Biochemist: Here are the two chains. The target is a BLUF domain-containing protein from unclassified *Stenotrophomonas*, and the binder is a nanobody. Both are numbered sequentially along the chain shown, so the nanobody numbers are not from an antibody scheme.
Target sequence: MTVRAVCYISQAVAGLARARVRQIGRGSTDFNRGVNVTGVLLLDVARFLQYFEGPHDGVEAVLERILAAEDHSDVEVLANGSVPRRYFPQWSMRIIPTSASALQHAATTDWSASAADSVQRLAALSPLHRGERGA
Starting nanobody: EVQLVESGGGLVQPGGSLRLSCTASGMTSDIFGMGWYRQAPGNQRELAATILSTGSTIYADSVKGRFTISRDKNTVYLQMNSLKPEDTAVYYCHLALTLSGRRYAGYWGQGTQVTVSS

Predicted complex (target, then binder):
């Protein structure tokens, strides 16, 4: 079974409430679990950047759902291809609030050059990894 | 100019059937997927069924076994059987296209009302 991955960036609708973000997270988790897709969703005040991975048909179903979502527009696929393994197998969809500069840095990464380097940059943005040490 | 023309909605008694259709025209690029989403009053628009260019289908749990999605070229159909009052909603056709480069686009129909009531 090949692992396919997609990364995209998009523009979030203005004034997206925190409650709506939680709804998006719950809905994405349920849907992605049903199609065996895992990944992370970064957001700042204006944009989404999402990486997701899984079987070919599952990844395509998730992409179609992303294109149907009304919480964002201007979807641009940054990477779409095969990866050697899952990088976020523990989450159907992990939402990571982040700064504009961190999201821009992740967006300008050459996703075609190294999936491992790109995934490592996403993992570095996780609040749980930072918070667990400093507690 | 991409256009979506929906038809087939209406009023039906519980246990009845309806068949929705949606024809897409004006595309200059390949269809990635077509599907049906629905929105009941006071609710968010949610997936009912989608069919991808590969022929793969995805259904919401609430409609599995009762609804069947199919596609013939640029027309998508939703056969809705054993309809329940909970299926009452406006049903929207969604078209996803693969554009040039790394871009995708989605388009919505105007919606067709399905009402299941005795």
């Amino acid at each position: 079974m090949t692992v396919r991955a997609v990364c995209y960036i998009s523009q979030a609708v203005a004034g997206l409430a925190r409650a709506r973000v939680r709804q998006i997270g719950r809905g994405s988790t349920d849907f992605n679990r049903g199609v065996n897709v895992t990944g992370v969703l970064l957001l700042d005040v204006a944009r989404f950047l999402q990486y997701f991975e899984g079987p070919h048909d599952g990844v395509e179903a998730v992409l179609e759902r992303i294109l149907a979502a009304e919480d964002h527009s201007d979807v641009e696929v940054l990477a779409n291809g095969s990866v050697p393994r899952r990088y976020f197998p523990q989450w159907s969809m992990r939402i990571i609030p982040t700064s504009a500069s961190a999201l821009q840095h992740a967006a300008t990464t050459d996703w075609s050059a190294s999936a491992a380097d790109s995934v490592q940059r996403l993992a570095a943005l996780s609040p749980l990894h930072r918070g667990e040490r400093g507690a | 100019e991409v256009q979506l023309v929906e038809s087939g909605g209406g009023l039906v008694q519980p246990g009845g059937s309806l068949r929705l259709s949606c024809t897409a025209s004006g595309m200059t690029s390949d269809i990635f997927g077509m599907g049906w989403y629905r929105q009941a009053p006071g609710n968010q628009r949610e997936l009912a069924a989608t069919i991808l260019s590969t022929g793969s289908t995805i259904y919401a749990d609430s409609v599995k076994g009762r609804f069947t999605i199919s596609r013939d070229k640029n027309t998508v159909y939703l056969q809705m059987n054993s309809l329940k009052p909970e299926d009452t909603a406006v049903y929207y056709c969604h078209l996803a296209l693969t554009l040039s480069g790394r871009r995708y686009a989605g388009y919505w129909g105007q919606g067709t009302q399905v009402t299941v009531s005795s």
Where does the nanobody sit?

Structural biologist: Mostly on one target helix, the stretch with E60, A61, L63, E64, L67 and A68. F31 and V35, on another helix, flank one side; strand residues V77 and N80 flank the other. So the surface is greasy, with acids set into it. In the starting model, binder F32 and L52 cover the helix around E60 and E64, Y104 lies against L63, L67 and V77, and Y37 and H94 hydrogen-bond to E64. All of this, structures and outcomes alike, comes from a structure prediction model; nobody has measured binding.

Biochemist: The first candidate has two swaps: I58→Y in CDR2 and R102→N in CDR3. Would it bind the target better or worse than the starting design?

Structural biologist: Better, by prediction, so it becomes the running best. I58 touches target F31 and A61. Y58 keeps both, adds V35, and hydrogen-bonds to the backbone of D57. R102 bonds with the backbones of V77 and L78, whereas N102 bonds to N80 instead. Tyrosine probably suits its spot by pairing a broad ring with a polar tip, but the swaps came together, so neither earns sole credit.

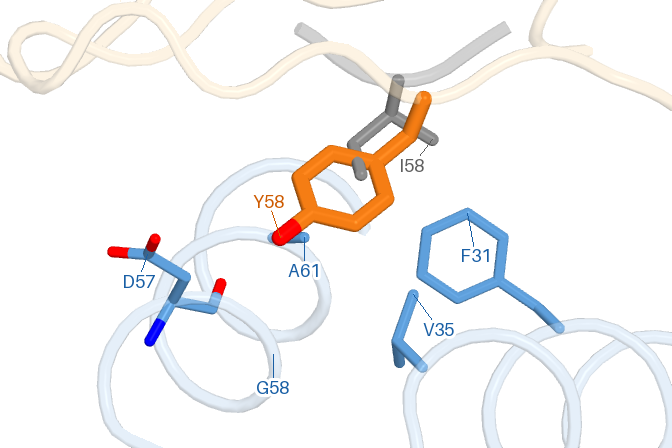
I58→Y near target residues F31, V35, D57, G58 and A61, with the old side chain in gray, the new one in orange and the target in blue. Throughout, dashed lines are the polar contacts of just the one model drawn; a bond that most other predictions lack is treated as absent in the text.

Biochemist: Next, three swaps on that design: F32→H in CDR1, T50→E in CDR2 and Y104→M in CDR3. Does this make the association less stable?

Structural biologist: Yes, much less stable in the model, and the running best stays. F32 had covered E60, L63 and E64, Y104 had covered L63, L67 and V77 with a hydrogen bond to N80, and T50 sat at the edge of E64. The model can't place the new version reliably, so there are no new contacts to read. One likely problem is E50, which brings a negative charge close to the acidic E64.

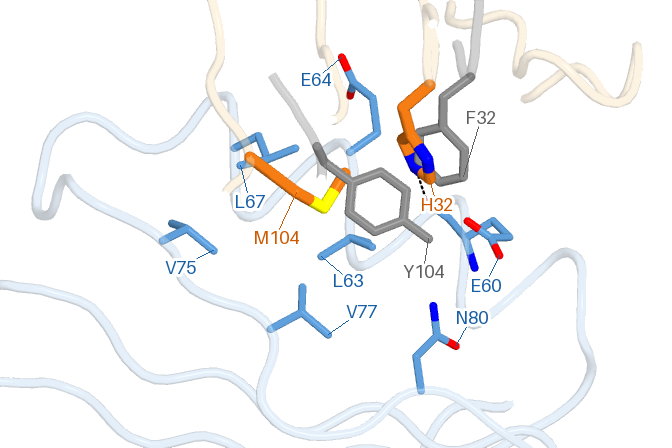
F32→H and Y104→M, shown with target residues E60, L63, E64, L67, V75, V77 and N80.

Biochemist: Now a candidate with T50→K, L52→H and T54→D in CDR2, plus N102→H in CDR3. Would it tighten or loosen the grip?

Structural biologist: Loosen it, and by a lot, according to the prediction; the running best is unchanged. L52 had rested on E60, A61 and E64, N102 had bonded to N80, and T50 and T54 made only marginal contact. Again the new pose is too uncertain to interpret. Losing greasy L52 may matter, but four swaps at once can't be separated.

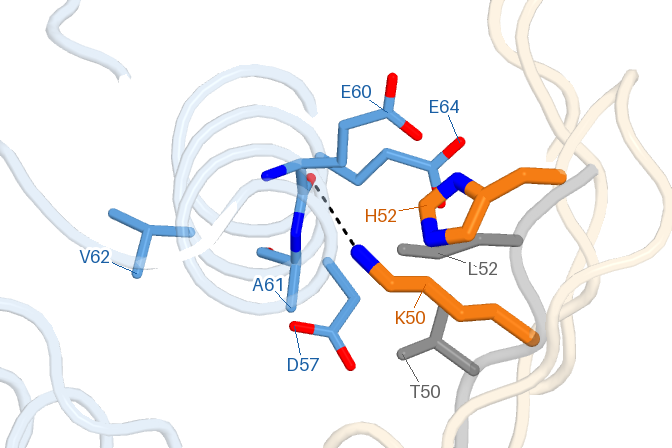
L52→H and T50→K, shown with target residues D57, E60, A61, V62 and E64.

Biochemist: Then Y58→H in CDR2 with H94→N in CDR3. Is that an improvement over the running best?

Structural biologist: No, the model scores it as a large step backward, so it is set aside. Y58 had covered F31, V35 and A61 and bonded to the backbone of D57; H94 had bonded to E64 and rested on L67 and A68. Both replacements are smaller and more polar, which probably suits these greasy neighbors less well. No dependable pose exists to confirm that.

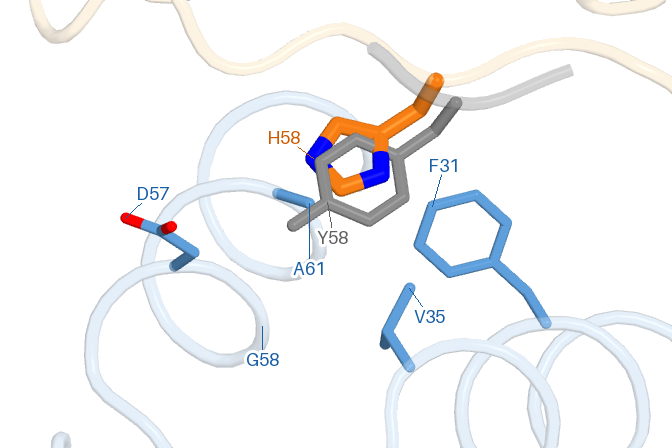
Y58→H, shown with target residues F31, V35, D57, G58 and A61.

Biochemist: A single swap this time: Y104→Q in CDR3. Better or worse than the running best?

Structural biologist: Worse, the model predicts, though not drastically; Y104 stays. Q104 still touches L67 and V77 but loses L63 and the hydrogen bond to N80. Elsewhere, N102 gains a backbone-to-backbone bond with V77, while R45 leaves E70. With only one swap, the effect belongs to this position: glutamine likely offers too little greasy surface here.

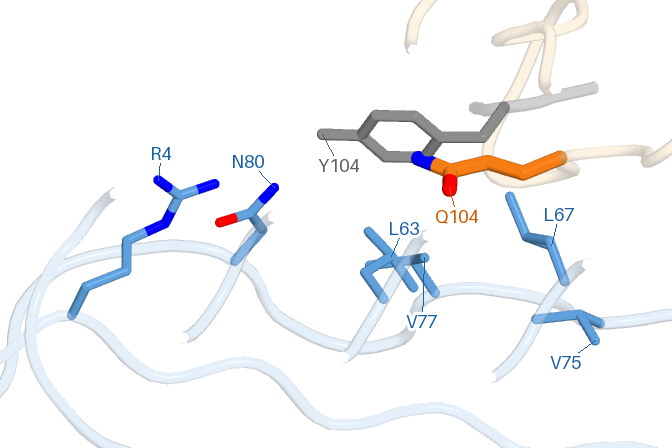
Y104→Q, shown with target residues R4, L63, L67, V75, V77 and N80.

Biochemist: Next, G35→N in CDR1, S56→G in CDR2, and N102→R and Y104→H in CDR3. Does this set make the association less stable?

Structural biologist: Yes, far less stable in the prediction, and the running best holds. S56 had bonded to D57, N102 to N80, and Y104 had its contacts with L63, L67, V77 and N80; G35 lay just within reach of E64. The new arrangement isn't reliably modelled. Replacing Y104 again removes a large aromatic surface, a plausible contributor, but the share of each swap is unknown.

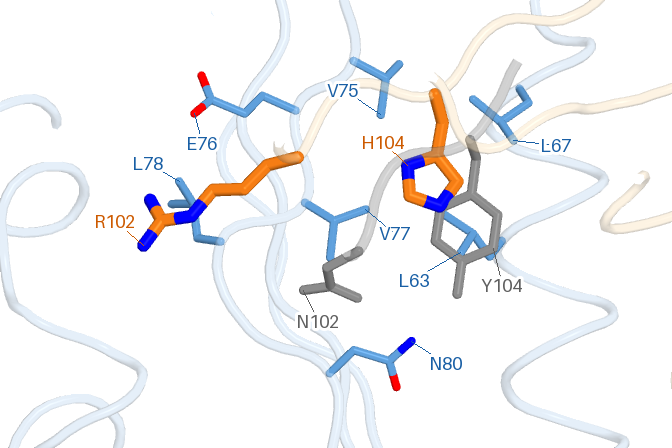
Y104→H and N102→R, shown with target residues L63, L67, V75, E76, V77, L78 and N80.

Biochemist: G101→R, alone, in CDR3. Would it tighten or loosen the grip?

Structural biologist: Tighten it, in the model's estimate, so R101 is carried forward. G101 has no steady contact with the target. R101 makes two hydrogen bonds to N80: one from its own backbone, and one from its side chain to N80's backbone. Binder F32 also now reaches L67. The likely gain is a long polar side chain finding a partner where glycine has none to offer.

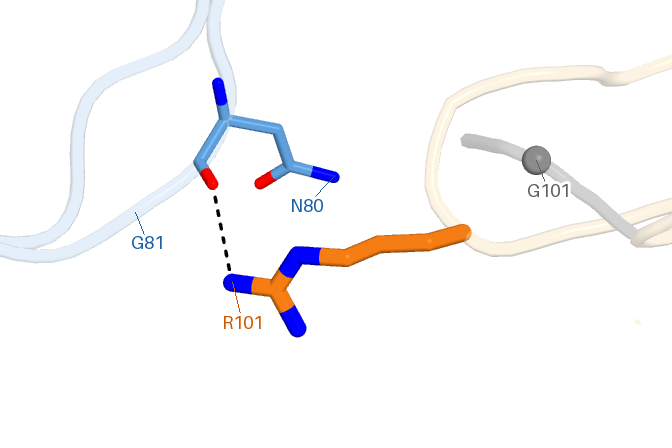
G101→R near target residues N80 and G81, with the old binder laid onto the new pose.

Biochemist: On that design, four swaps: F32→Y in CDR1, and L52→R, S56→A and Y58→I in CDR2. Is this an improvement?

Structural biologist: No, it's a large predicted step backward, and the running best remains. There are gains: Y32 bonds to the backbone of E60, and R52 forms a salt bridge with E64. But Y32 loses L67, A56 loses the bond to D57, and I58 loses V35 and the bond to D57's backbone. Y37 and H94 also drop their bonds to E64, and R101's side chain lets go of N80. The new charge pairing probably doesn't repay those losses.

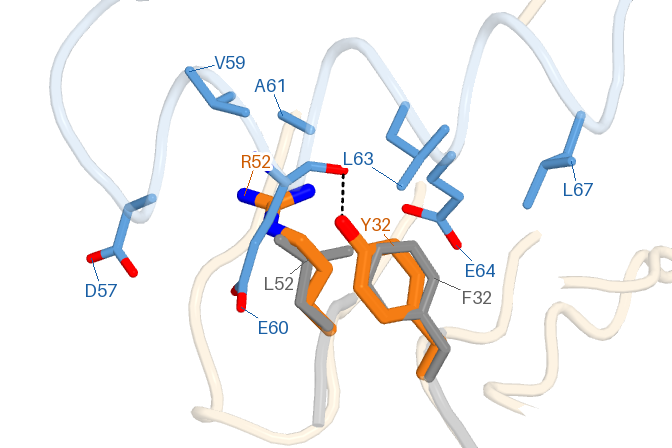
F32→Y and L52→R, shown with target residues D57, V59, E60, A61, L63, E64 and L67.

Biochemist: Y58→D in CDR2 with Y104→V in CDR3. Better or worse than the running best?

Structural biologist: Far worse, by prediction, so both tyrosines stay. Y58 had covered V35 and A61 and bonded to D57's backbone, while Y104 had covered L63, L67 and V77 and bonded to N80. The new pose can't be trusted in detail. D58 probably hurts by putting a negative charge near D57, though V104 also gives up a ring and a polar group.

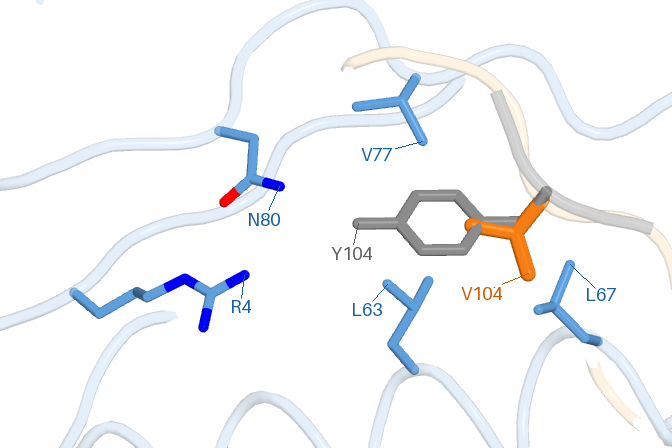
Y104→V, shown with target residues R4, L63, L67, V77 and N80.

Biochemist: F32→Y again, now with L52→S and S56→I in CDR2. Does the association become less stable?

Structural biologist: Yes, much less stable in the model; the running best is kept. Y32 again bonds to E60's backbone and loses L67. S52 touches only E60, having lost A61 and E64, and I56 rests against D57 instead of bonding to it. T50's bond to E64 and the one from R101's side chain to N80 also go. Small, polar serine likely leaves the helix poorly covered, though three swaps share the result.

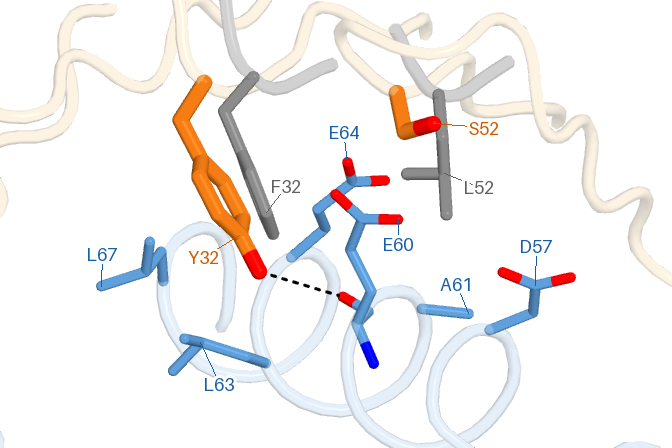
F32→Y and L52→S, shown with target residues D57, E60, A61, L63, E64 and L67.

Biochemist: Next candidate: G33→S in CDR1, L52→F in CDR2 and T98→I in CDR3. Would it tighten or loosen the grip?

Structural biologist: Tighten it, the model predicts, and all three swaps join the running best. S33 gains a hydrogen bond to E64, where G33 had no steady contact. F52 keeps L52's neighbors, E60, A61 and E64, probably with more surface against them. Position 98 has no steady contact before or after. T50 trades its bond to E64 for plain contact, and R45 leaves E70, so the gain isn't free, nor can it be pinned on one swap.

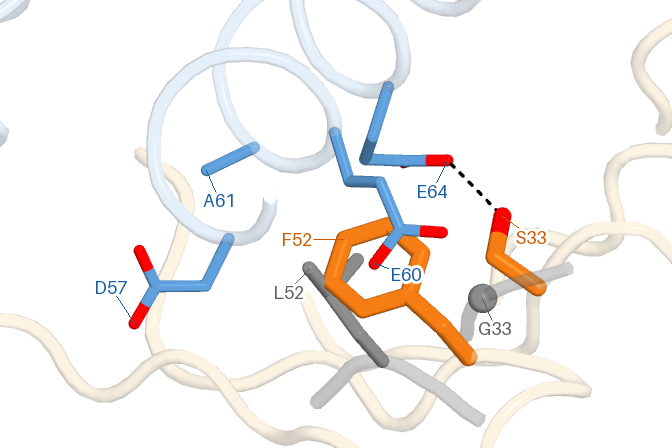
L52→F and G33→S, shown with target residues D57, E60, A61 and E64.

Biochemist: F32→R in CDR1, with T54→I and S56→D in CDR2. Is this an improvement over the running best?

Structural biologist: No, it's a predicted step backward, and F32 stays. R32 forms salt bridges with E60 and E64, bonds to E60's backbone and still touches L63 and L67. Yet F52 loses A61, Y104 loses L63, and position 56 loses its bond to E60. Charge pairing at the helix apparently doesn't compensate for weaker greasy contact around it.

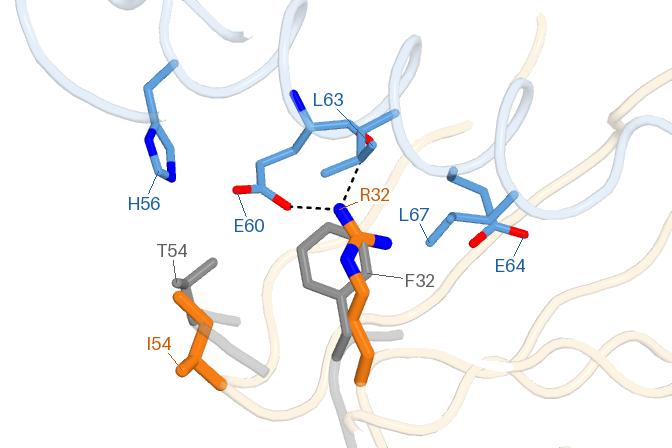
F32→R and T54→I, shown with target residues H56, E60, L63, E64 and L67.

Biochemist: F32→M by itself. Would that bind better or worse than the running best?

Structural biologist: Far worse, in the prediction, so it isn't adopted. M32 touches the same three residues, L63, E64 and L67. Nearby, Y58 loses A61 and S56 switches its bond from E60 to D57, while Y104 gains a bond to N80. These modest shifts don't explain so large a drop. The missing aromatic ring may be part of it.

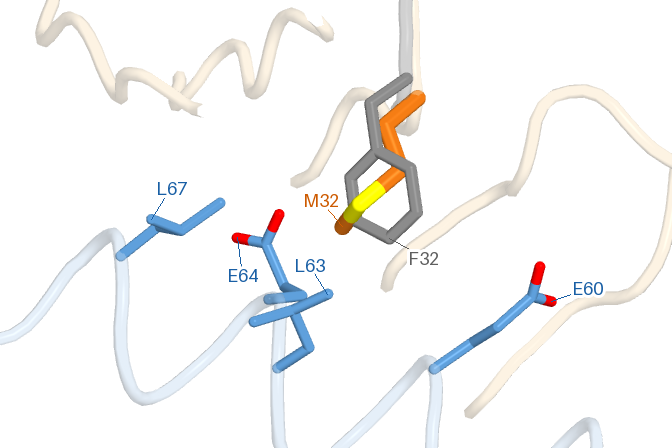
F32→M, shown with target residues E60, L63, E64 and L67.

Biochemist: Another single swap, F52→K in CDR2. Does it make the association less stable?

Structural biologist: Yes, far less stable as modelled, and F52 is retained. F52 had covered E60, A61 and E64; K52 has no reliable pose. The two acids might seem to invite a positive charge, but lysine probably can't replace the broad greasy contact of the ring.

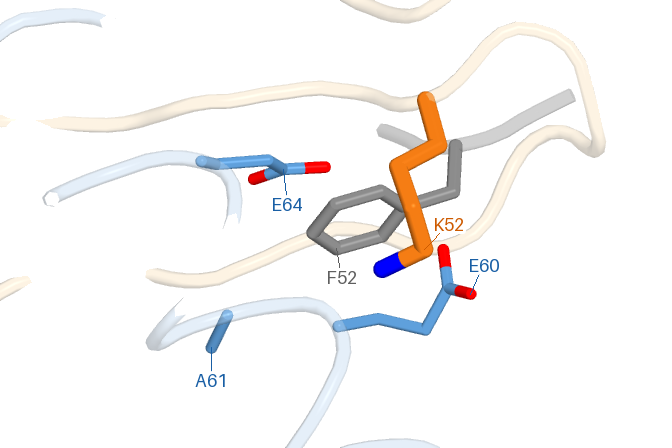
F52→K, shown with target residues E60, A61 and E64.

Biochemist: Now S29→G in CDR1, T54→G and S56→G in CDR2, and S100→P in CDR3. Would these tighten or loosen the grip?

Structural biologist: Tighten it, by the model's reckoning, so this becomes the running best. Oddly, none of the four new residues has a steady contact with the target, and S56's bond to E60 is lost. The gains lie elsewhere: H94 and A96 reach L67, and Y104 forms a backbone-to-backbone bond with V75. Glycine and proline alter how flexible a loop is, which may help indirectly, but the contacts don't show which swap matters.

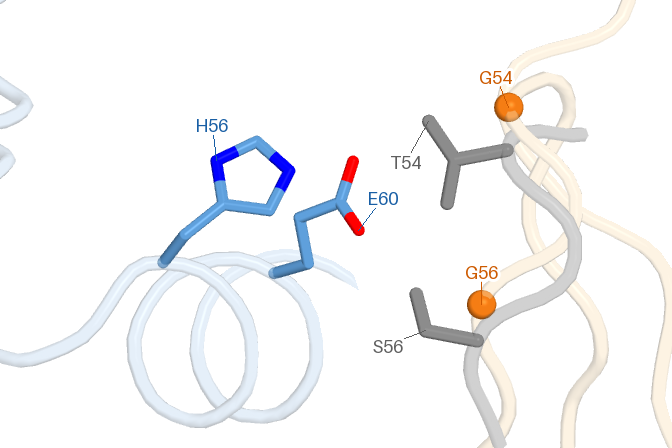
S56→G and T54→G, shown with target residues H56 and E60.

Biochemist: That was the last candidate. Which design finishes on top?

Structural biologist: That last one, predicted to be far better than the starting design, with a confidently modelled interface.
Final nanobody: EVQLVESGGGLVQPGGSLRLSCTASGMTGDIFSMGWYRQAPGNQRELAATIFSGGGTYYADSVKGRFTISRDKNTVYLQMNSLKPEDTAVYYCHLALILPRNRYAGYWGQGTQVTVSS

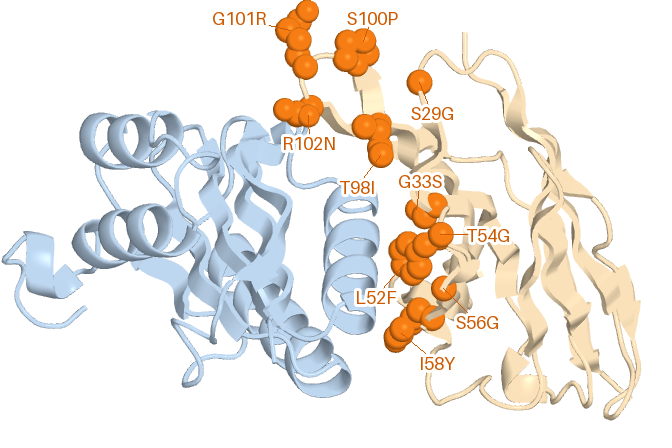
The whole final complex, with the target in pale blue, the binder in pale orange and the side chains that differ from the start as orange spheres.

Biochemist: So what does this target want from a binder?

Structural biologist: The predictions favor aromatic side chains over the greasy parts of the helix, with a few polar groups aimed at its acids. At 32, keep phenylalanine: methionine alone is far worse, and candidates carrying histidine, tyrosine or arginine there also lose. At 52, favor a greasy residue, probably phenylalanine; lysine alone is far worse, and sets with histidine, arginine or serine fail too.

Biochemist: And the tyrosines?

Structural biologist: Keep both. At 104, glutamine alone is worse, and methionine, histidine and valine appear only in failing sets. At 58, tyrosine arrives in a winning pair, while histidine, aspartate and isoleucine sit in losing sets. For E64, the final model uses hydrogen bonds from S33, Y37 and H94. R101 is the clearest polar gain, since it was tested alone, against N80.

Biochemist: What should a designer avoid?

Structural biologist: Trading ring contacts for charge, even when a salt bridge forms: R32 and R52 both make one, in sets that lose. Be wary of acids at 50 and 58, near E64 and D57, though neither was tested alone. Position 56 looks more forgiving: glycine there appears in one failing set and in the final design, so its hydrogen bond seems dispensable, at least in that last context.